# Fitting a minibinder to a bacterial regulator

The surface this binder covers is a largely hydrophobic patch, formed by two helices and their neighbouring loops, with a few polar side chains along one edge. It belongs to a putative bacterial transcriptional regulator, possibly just one domain of it. All structures and binding outcomes here come from computation, and none has been measured.

Target: MKSFGDRLREARKAAGLTQEQLGFSLGVTKSSISAWENDRETPSFRLLPMLRVVLKRSLDDLVCGHVPSARLQEASPDYALQARDPHEQALLTRYRNMPARRREAVLELLKPDKG

Starting binder, 63 residues: MDELFRRLYRATGDPRFARRLYRRYLEWRRRGDRNGARAILAVAAFRADSEDDKLFFRRLARR

Backbone model:
Amino acid sequence: MKSFGDRLREARKAAGLTQEQLGFSLGVTKSSISAWENDRETPSFRLLPMLRVVLKRSLDDLVCGHVPSARLQEASPDYALQARDPHEQALLTRYRNMPARRREAVLELLKPDKG
Amino acid sequence: MDELFRRLYRATGDPRFARRLYRRYLEWRRRGDRNGARAILAVAAFRADSEDDKLFFRRLARR
């Protein structure tokens, strides 16, 4: 399993940058880049948007190791509201495909009656 | 003062850092180090507030 440091090193090399060049463009030292790539430290959250644009990699790829594919085109729903079983998934799919008038009616049926 | 430097100064808000970026960009460009030069411009484009400055950096990066 590749670490964040391994993914960062691969992305930097694919961009054709030395550690010094990447650090200079971000305003950090070569030593900081080395520490990140060797998993001794992680970059501050504020640097991630610049890493994305310099390395031309999504943060899903860099941070999480996610590699998008056609098999995953429908994956990654909002975790906070993610349907967990097949009936919940079917319910959400049908709701999302309803005309607005019908969606409104479904919400009316589901209103809490009392607290 | 060079137009590139003025735009880098606007993007960074720091004349010392802008001068360092400017000098290093020219050095890497002269030596044929296109990837390093492009990295400087990518960060500058990200930092820039105006679309005109962003477009300037992005166009320059393609050259």
């Amino acid at each position: 399993m590749k670490s964040f440091g391994d993914r960062l090193r691969e992305a930097r090399k694919a961009a054709g940058l030395t550690q010094e060049q990447l650090g200079f463009s971000l305003g950090v030292t070569k030593s900081s880049i080395s520490a990140w790539e060797n998993d001794r430290e992680t970059p501050s959250f504020r640097l991630l948007p610049m890493l994305r644009v310099v390395l031309k990699r999504s943060l899903d790829d860099l941070v999480c190791g996610h590699v998008p594919s056609a098999r995953l085109q429908e994956a990654s729903p909002d975790y906070a509201l993610q349907a967990r079983d097949p009936h919940e998934q079917a319910l959400l799919t049908r709701y999302r495909n309803m005309p607005a008038r019908r969606r409104e009616a479904v919400l009316e049926l589901l209103k809490p009656d009392k607290g | 003062m060079d137009e590139l430097f003025r735009r880098l100064y606007r993007a960074t808000g720091d004349p010392r850092f802008a001068r360092r970026l400017y000098r290093r960009y020219l050095e890497w460009r002269r030596r044929g180090d296109r990837n390093g030069a492009r990295a400087i411009l990518a960060v500058a484009a990200f930092r820039a507030d105006s679309e005109d400055d962003k477009l300037f950096f992005r166009r320059l990066a393609r050259r």

At the start, the binder's second helix sets R20, L21, R24 and W28 against target F24, with R24 also forming a salt bridge to target E20. Its third helix adds I40 to that cluster and runs across target G16, L17, S25, P49, M50, V53 and V54. Each variant is made from, and compared with, the working design, meaning the best one so far.

1. What does D33L do in the loop between the binder's second and third helices? The modelled interaction gets stronger. The aspartate makes a hydrogen bond to target Q21, whereas leucine only grazes that residue. Giving up a hydrogen bond does not explain a gain, though this one is evidently dispensable. D33L enters the working design.

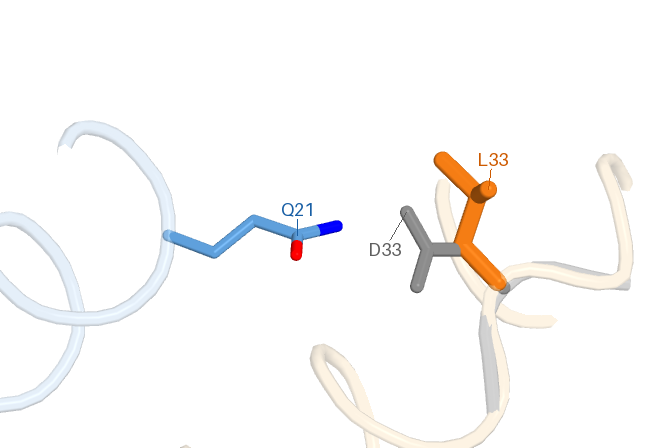
D33L beside target Q21, with the old binder laid onto the new pose, the old side chain gray, the new one orange and the target blue. In every panel, a dashed line is a polar contact in that particular model; some don't hold up in repeat predictions, and the text doesn't count them.

2. How do R24W and I40L fare together? The modelled interaction becomes much weaker. Both original residues rest on target F24, and the variant has no reliable placement on the target. A bulky ring replaces a flexible, charged chain while the branch point at position 40 moves, and either could spoil the fit.

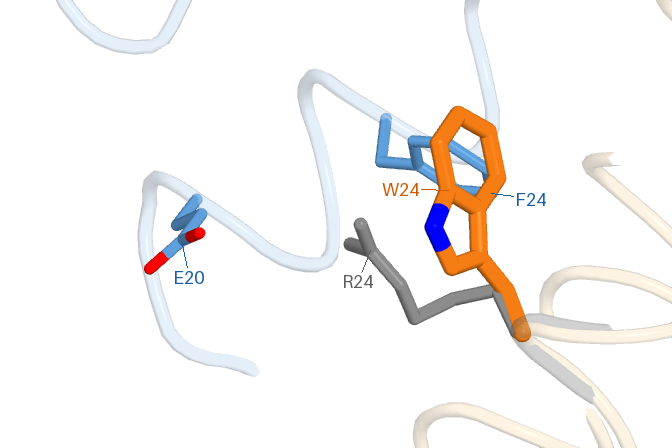
R24W near target E20 and F24, with the variant overlaid on the earlier pose.

3. What about L21M paired with I40K? Predicted binding weakens sharply. The binder's L21 and I40 both press against target F24, and after the change the model cannot settle on a bound arrangement. A lysine charge in a hydrophobic cluster is a plausible cause, but this pair cannot separate the two effects.

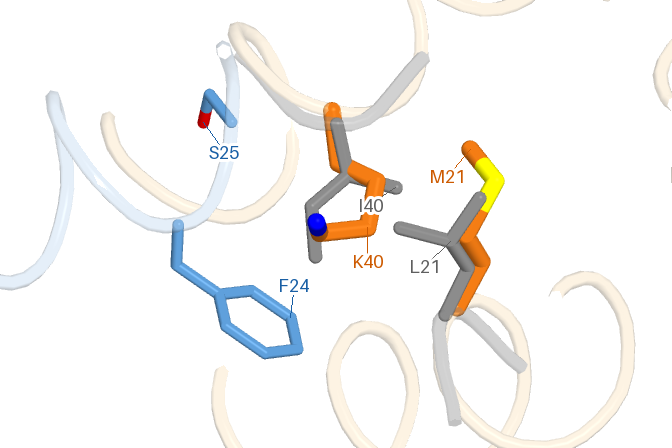
L21M and I40K with target F24 and S25.

4. What happens with I40E alone? The modelled interaction is far weaker. Isoleucine supplies a nonpolar surface for target F24, and with glutamate no dependable pose emerges. Burying a carboxylate means stripping away its water, which probably makes it a poor fit here.

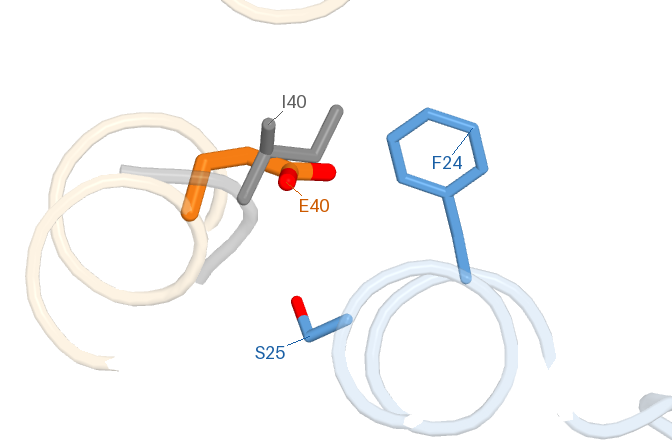
I40E with target F24 and S25.

5. What comes of F46V, in the binder's third helix? The modelled interaction strengthens. Valine lies against the same target residues as phenylalanine, P49, M50 and V53, and binder R47 gains a hydrogen bond to the backbone of target L26. The smaller side chain may let the helix seat more comfortably. F46V is carried forward alongside D33L.

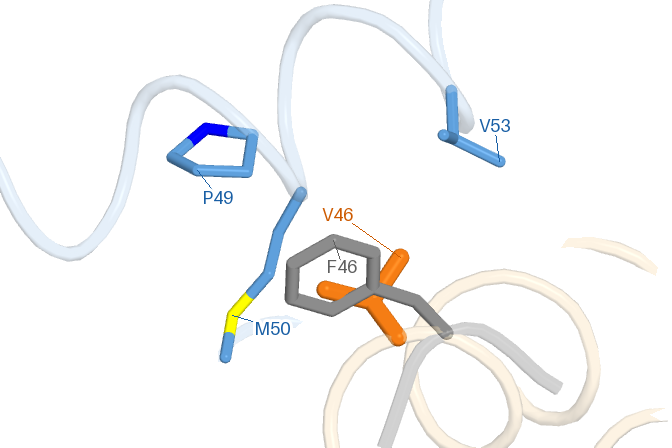
F46V with target P49, M50 and V53.

6. How does the second helix respond to R20T? The result is a much weaker modelled interaction. Threonine still meets target F24, as arginine does, but binder F17 loses its contact with target G27. A short, β-branched residue is less at home in a helix and may shift this part of the binder.

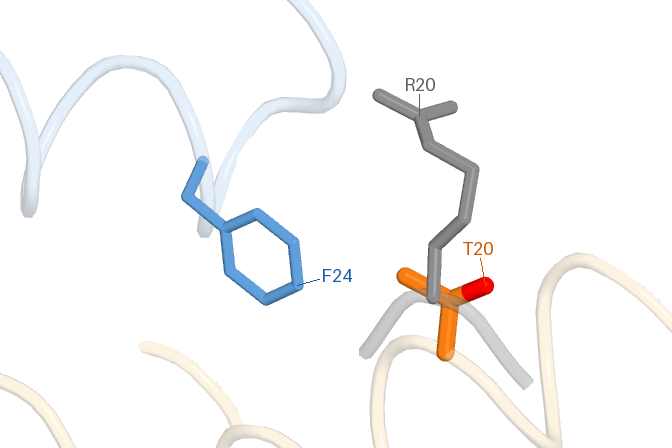
R20T with target F24.

7. Where do R24N and G36N lead? Predicted binding falls steeply. In the working design, binder R24 leans on target F24 and binder G36 just brushes target L17 and Q21, while the variant's position is uncertain. Asparagine may be too short at one site or too large at the other.

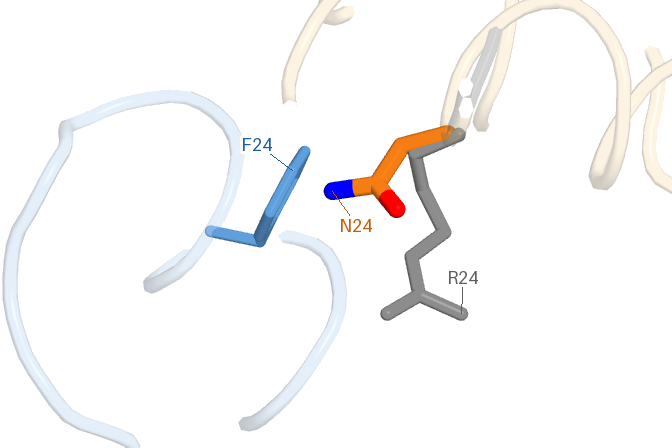
R24N near target F24, with the variant overlaid on the earlier pose.

8. What does L21M do by itself? The modelled interaction gets weaker. Methionine makes only glancing contact with target F24, where leucine sits snugly. The binder also loses F17's contact with target G27 and R47's hydrogen bond to target L26. Leucine's branched shape seems to matter, beyond its hydrophobicity. The milder loss suggests that I40K contributed to the earlier pair's result.

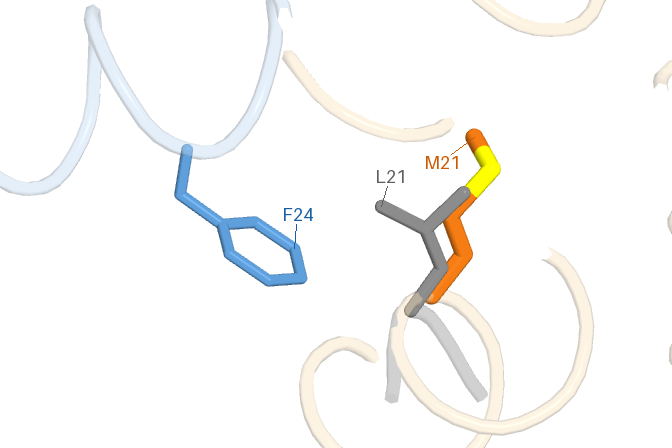
L21M with target F24.

9. And L21E, at the same position? Here the modelled interaction is a great deal weaker. Leucine's packing against target F24 gives way to a complex the model cannot place with confidence. Methionine at least stays nonpolar, so charge probably adds a penalty to the change in shape.

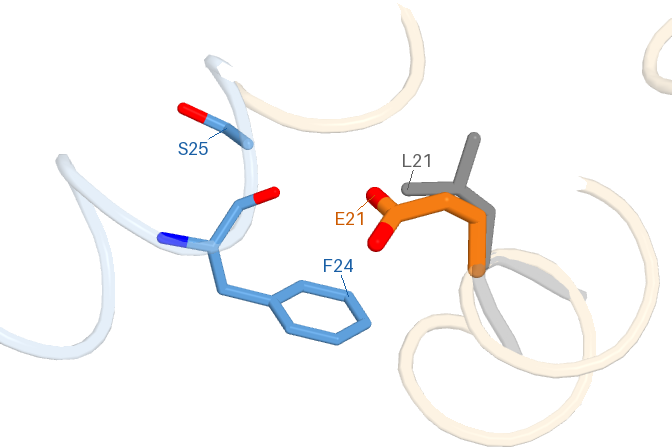
L21E near target F24 and S25, with the variant overlaid on the earlier pose.

10. What follows from combining R20I and V43D? Binding is predicted to be far weaker. Binder R20 normally touches target F24, and V43 nestles against target S25 and M50, but this variant finds no convincing pose. Aspartate is an unlikely partner for methionine, yet position 20 has already proved sensitive, so either substitution could be responsible.

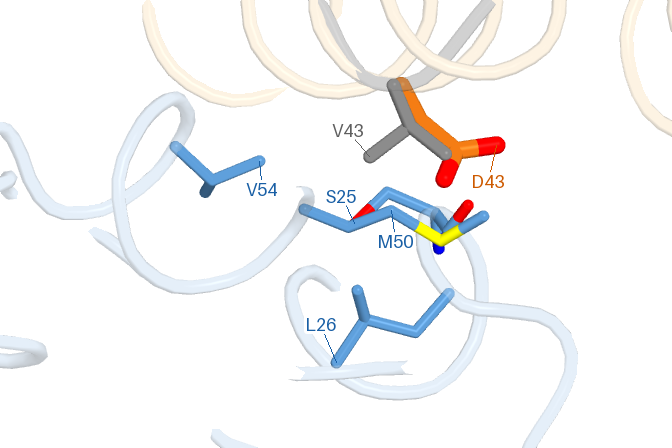
V43D near target S25, L26, M50 and V54, with the variant overlaid on the earlier pose.

11. What is the effect of W28L, late in the second helix? The modelled interaction weakens greatly. Tryptophan spans target Q21 and F24, and with leucine the docking becomes unreliable. Both residues are hydrophobic, so the broad, flat ring is probably what counts.

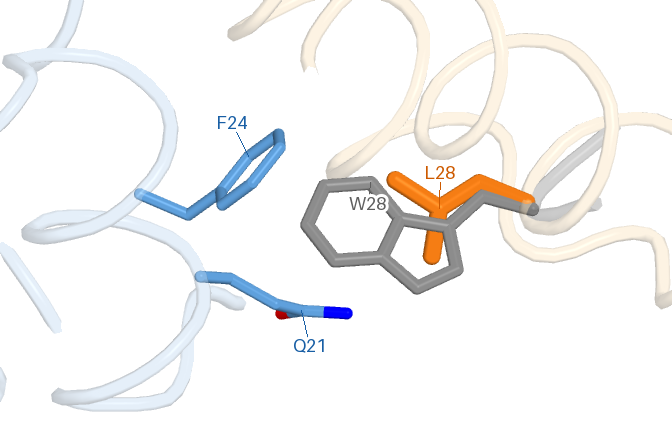
W28L near target Q21 and F24, with the variant overlaid on the earlier pose.

12. How does A39T play out in the third helix? It leaves the modelled interaction much weaker. Alanine's methyl group sits against target L17, and the threonine variant has no trustworthy pose. The site may lack room for a branched side chain, or a partner for its hydroxyl.

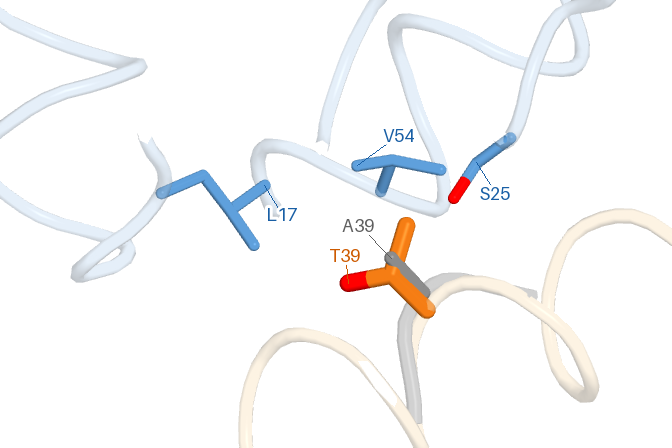
A39T with target L17, S25 and V54.

13. What does R24Q bring on its own? A large drop in predicted binding strength. Glutamine still lies against target F24, while binder R38 comes close to target K56, pairing two positive charges. That repulsion may contribute. Arginine's reach and charge may also suit target F24 and nearby E20 better, consistent with the other variants at this position.

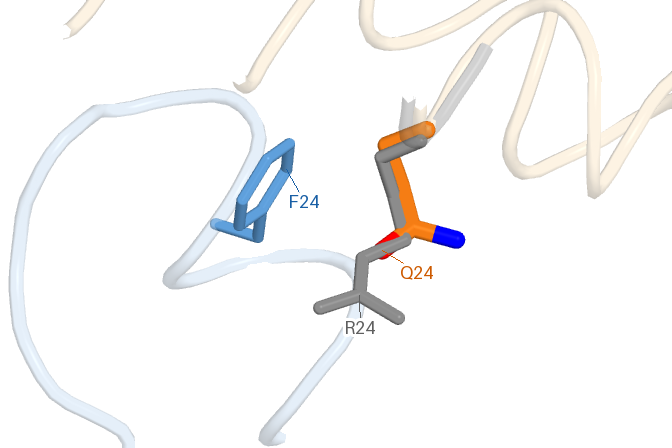
R24Q with target F24.

14. How do V43A and V46M work out as a pair? The modelled interaction ends up far weaker. Alanine at 43 keeps target M50 but loses S25, while methionine at 46 retains P49, M50 and V53. Binder R47 picks up a hydrogen bond to the backbone of target S25. Thinner packing at 43 or extra length at 46 could explain the loss.

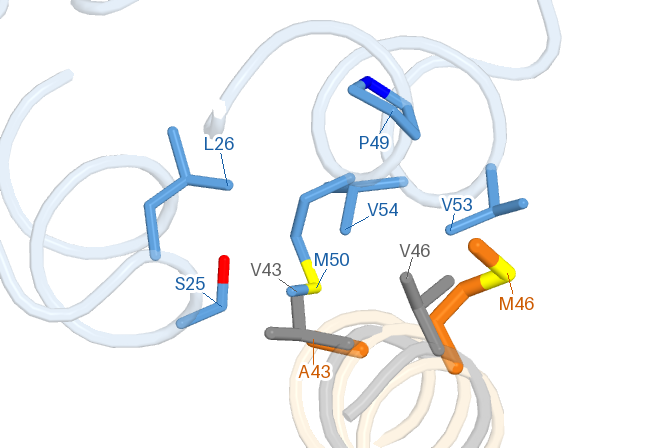
V43A and V46M with target S25, L26, P49, M50, V53 and V54.

15. What happens when the binder takes L26H and A42L? The modelled interaction grows stronger. Binder position 26 has no consistent target contact with either residue. At 42, alanine only skims target V53 and V54, whereas leucine packs against both. That added hydrophobic contact is the likelier explanation, although neither substitution is tested alone. Both join the working design.

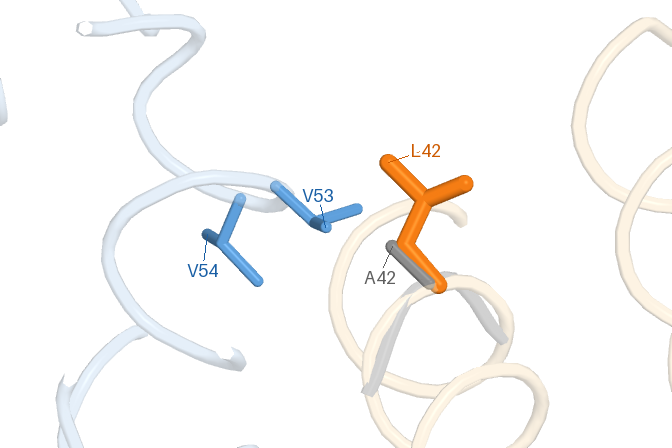
A42L with target V53 and V54.

16. What does M1P do at the binder's N-terminus? Predicted binding gets weaker. Neither methionine nor proline makes lasting contact with the target, so the contacts offer no explanation.

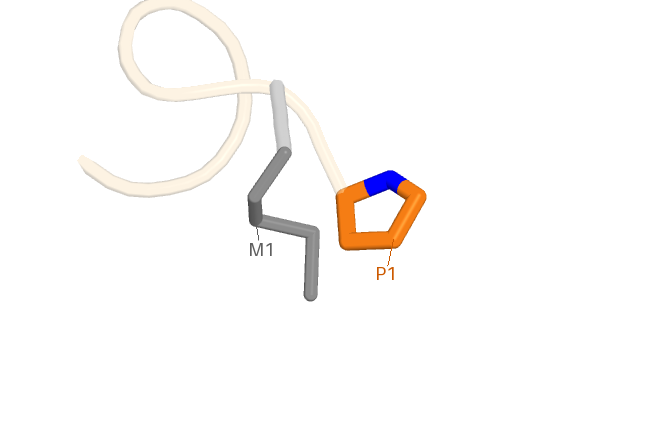
M1P, with the old binder laid onto the new pose and no target residue near enough to draw.

17. What about A39Y? The modelled interaction is much weaker. Alanine fits against target L17, but with tyrosine the model offers no credible bound arrangement. Together with the threonine result, this points to a tight space with room for little more than a methyl group.

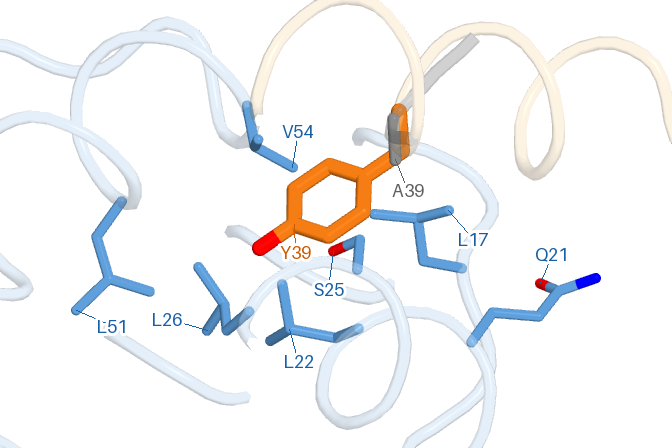
A39Y near target L17, Q21, L22, S25 and V54, with the variant overlaid on the earlier pose.

The best design overall comes from variant 15 and carries L26H, D33L, A42L and F46V. Its modelled interaction is far stronger than the starting binder's, and its interface is predicted with confidence.

Final binder: MDELFRRLYRATGDPRFARRLYRRYHEWRRRGLRNGARAILLVAAVRADSEDDKLFFRRLARR

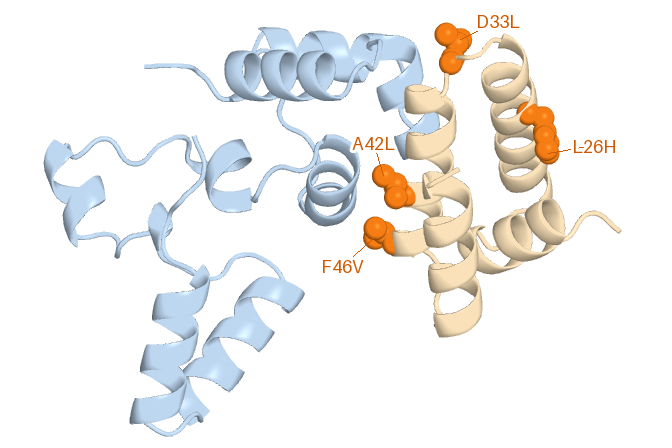
The whole final complex, with the target pale blue, the binder pale orange and the side chains that differ from the start as orange spheres.

The predictions favor a close-fitting collar around target F24. On the binder, that means long arginines at 20 and 24, the latter bridging to target E20, branched hydrophobic residues at 21 and 40, and a broad tryptophan at 28 that also covers target Q21. Binder F17 extends the interface to target G27.

Along the binder's third helix, they favor nonpolar side chains sized to each site: alanine at 39 against target L17, probably leucine at 42 against V53 and V54, valine at 43 against S25 and M50, and valine over phenylalanine at 46 against P49, M50 and V53. Binder R47 adds a hydrogen bond to the backbone of target L26, while the one from binder position 33 can be spared.

The changes to avoid, on these predictions, are placing a charge at binder position 21 or 40, shortening either arginine beside target F24, shrinking the tryptophan and enlarging position 39.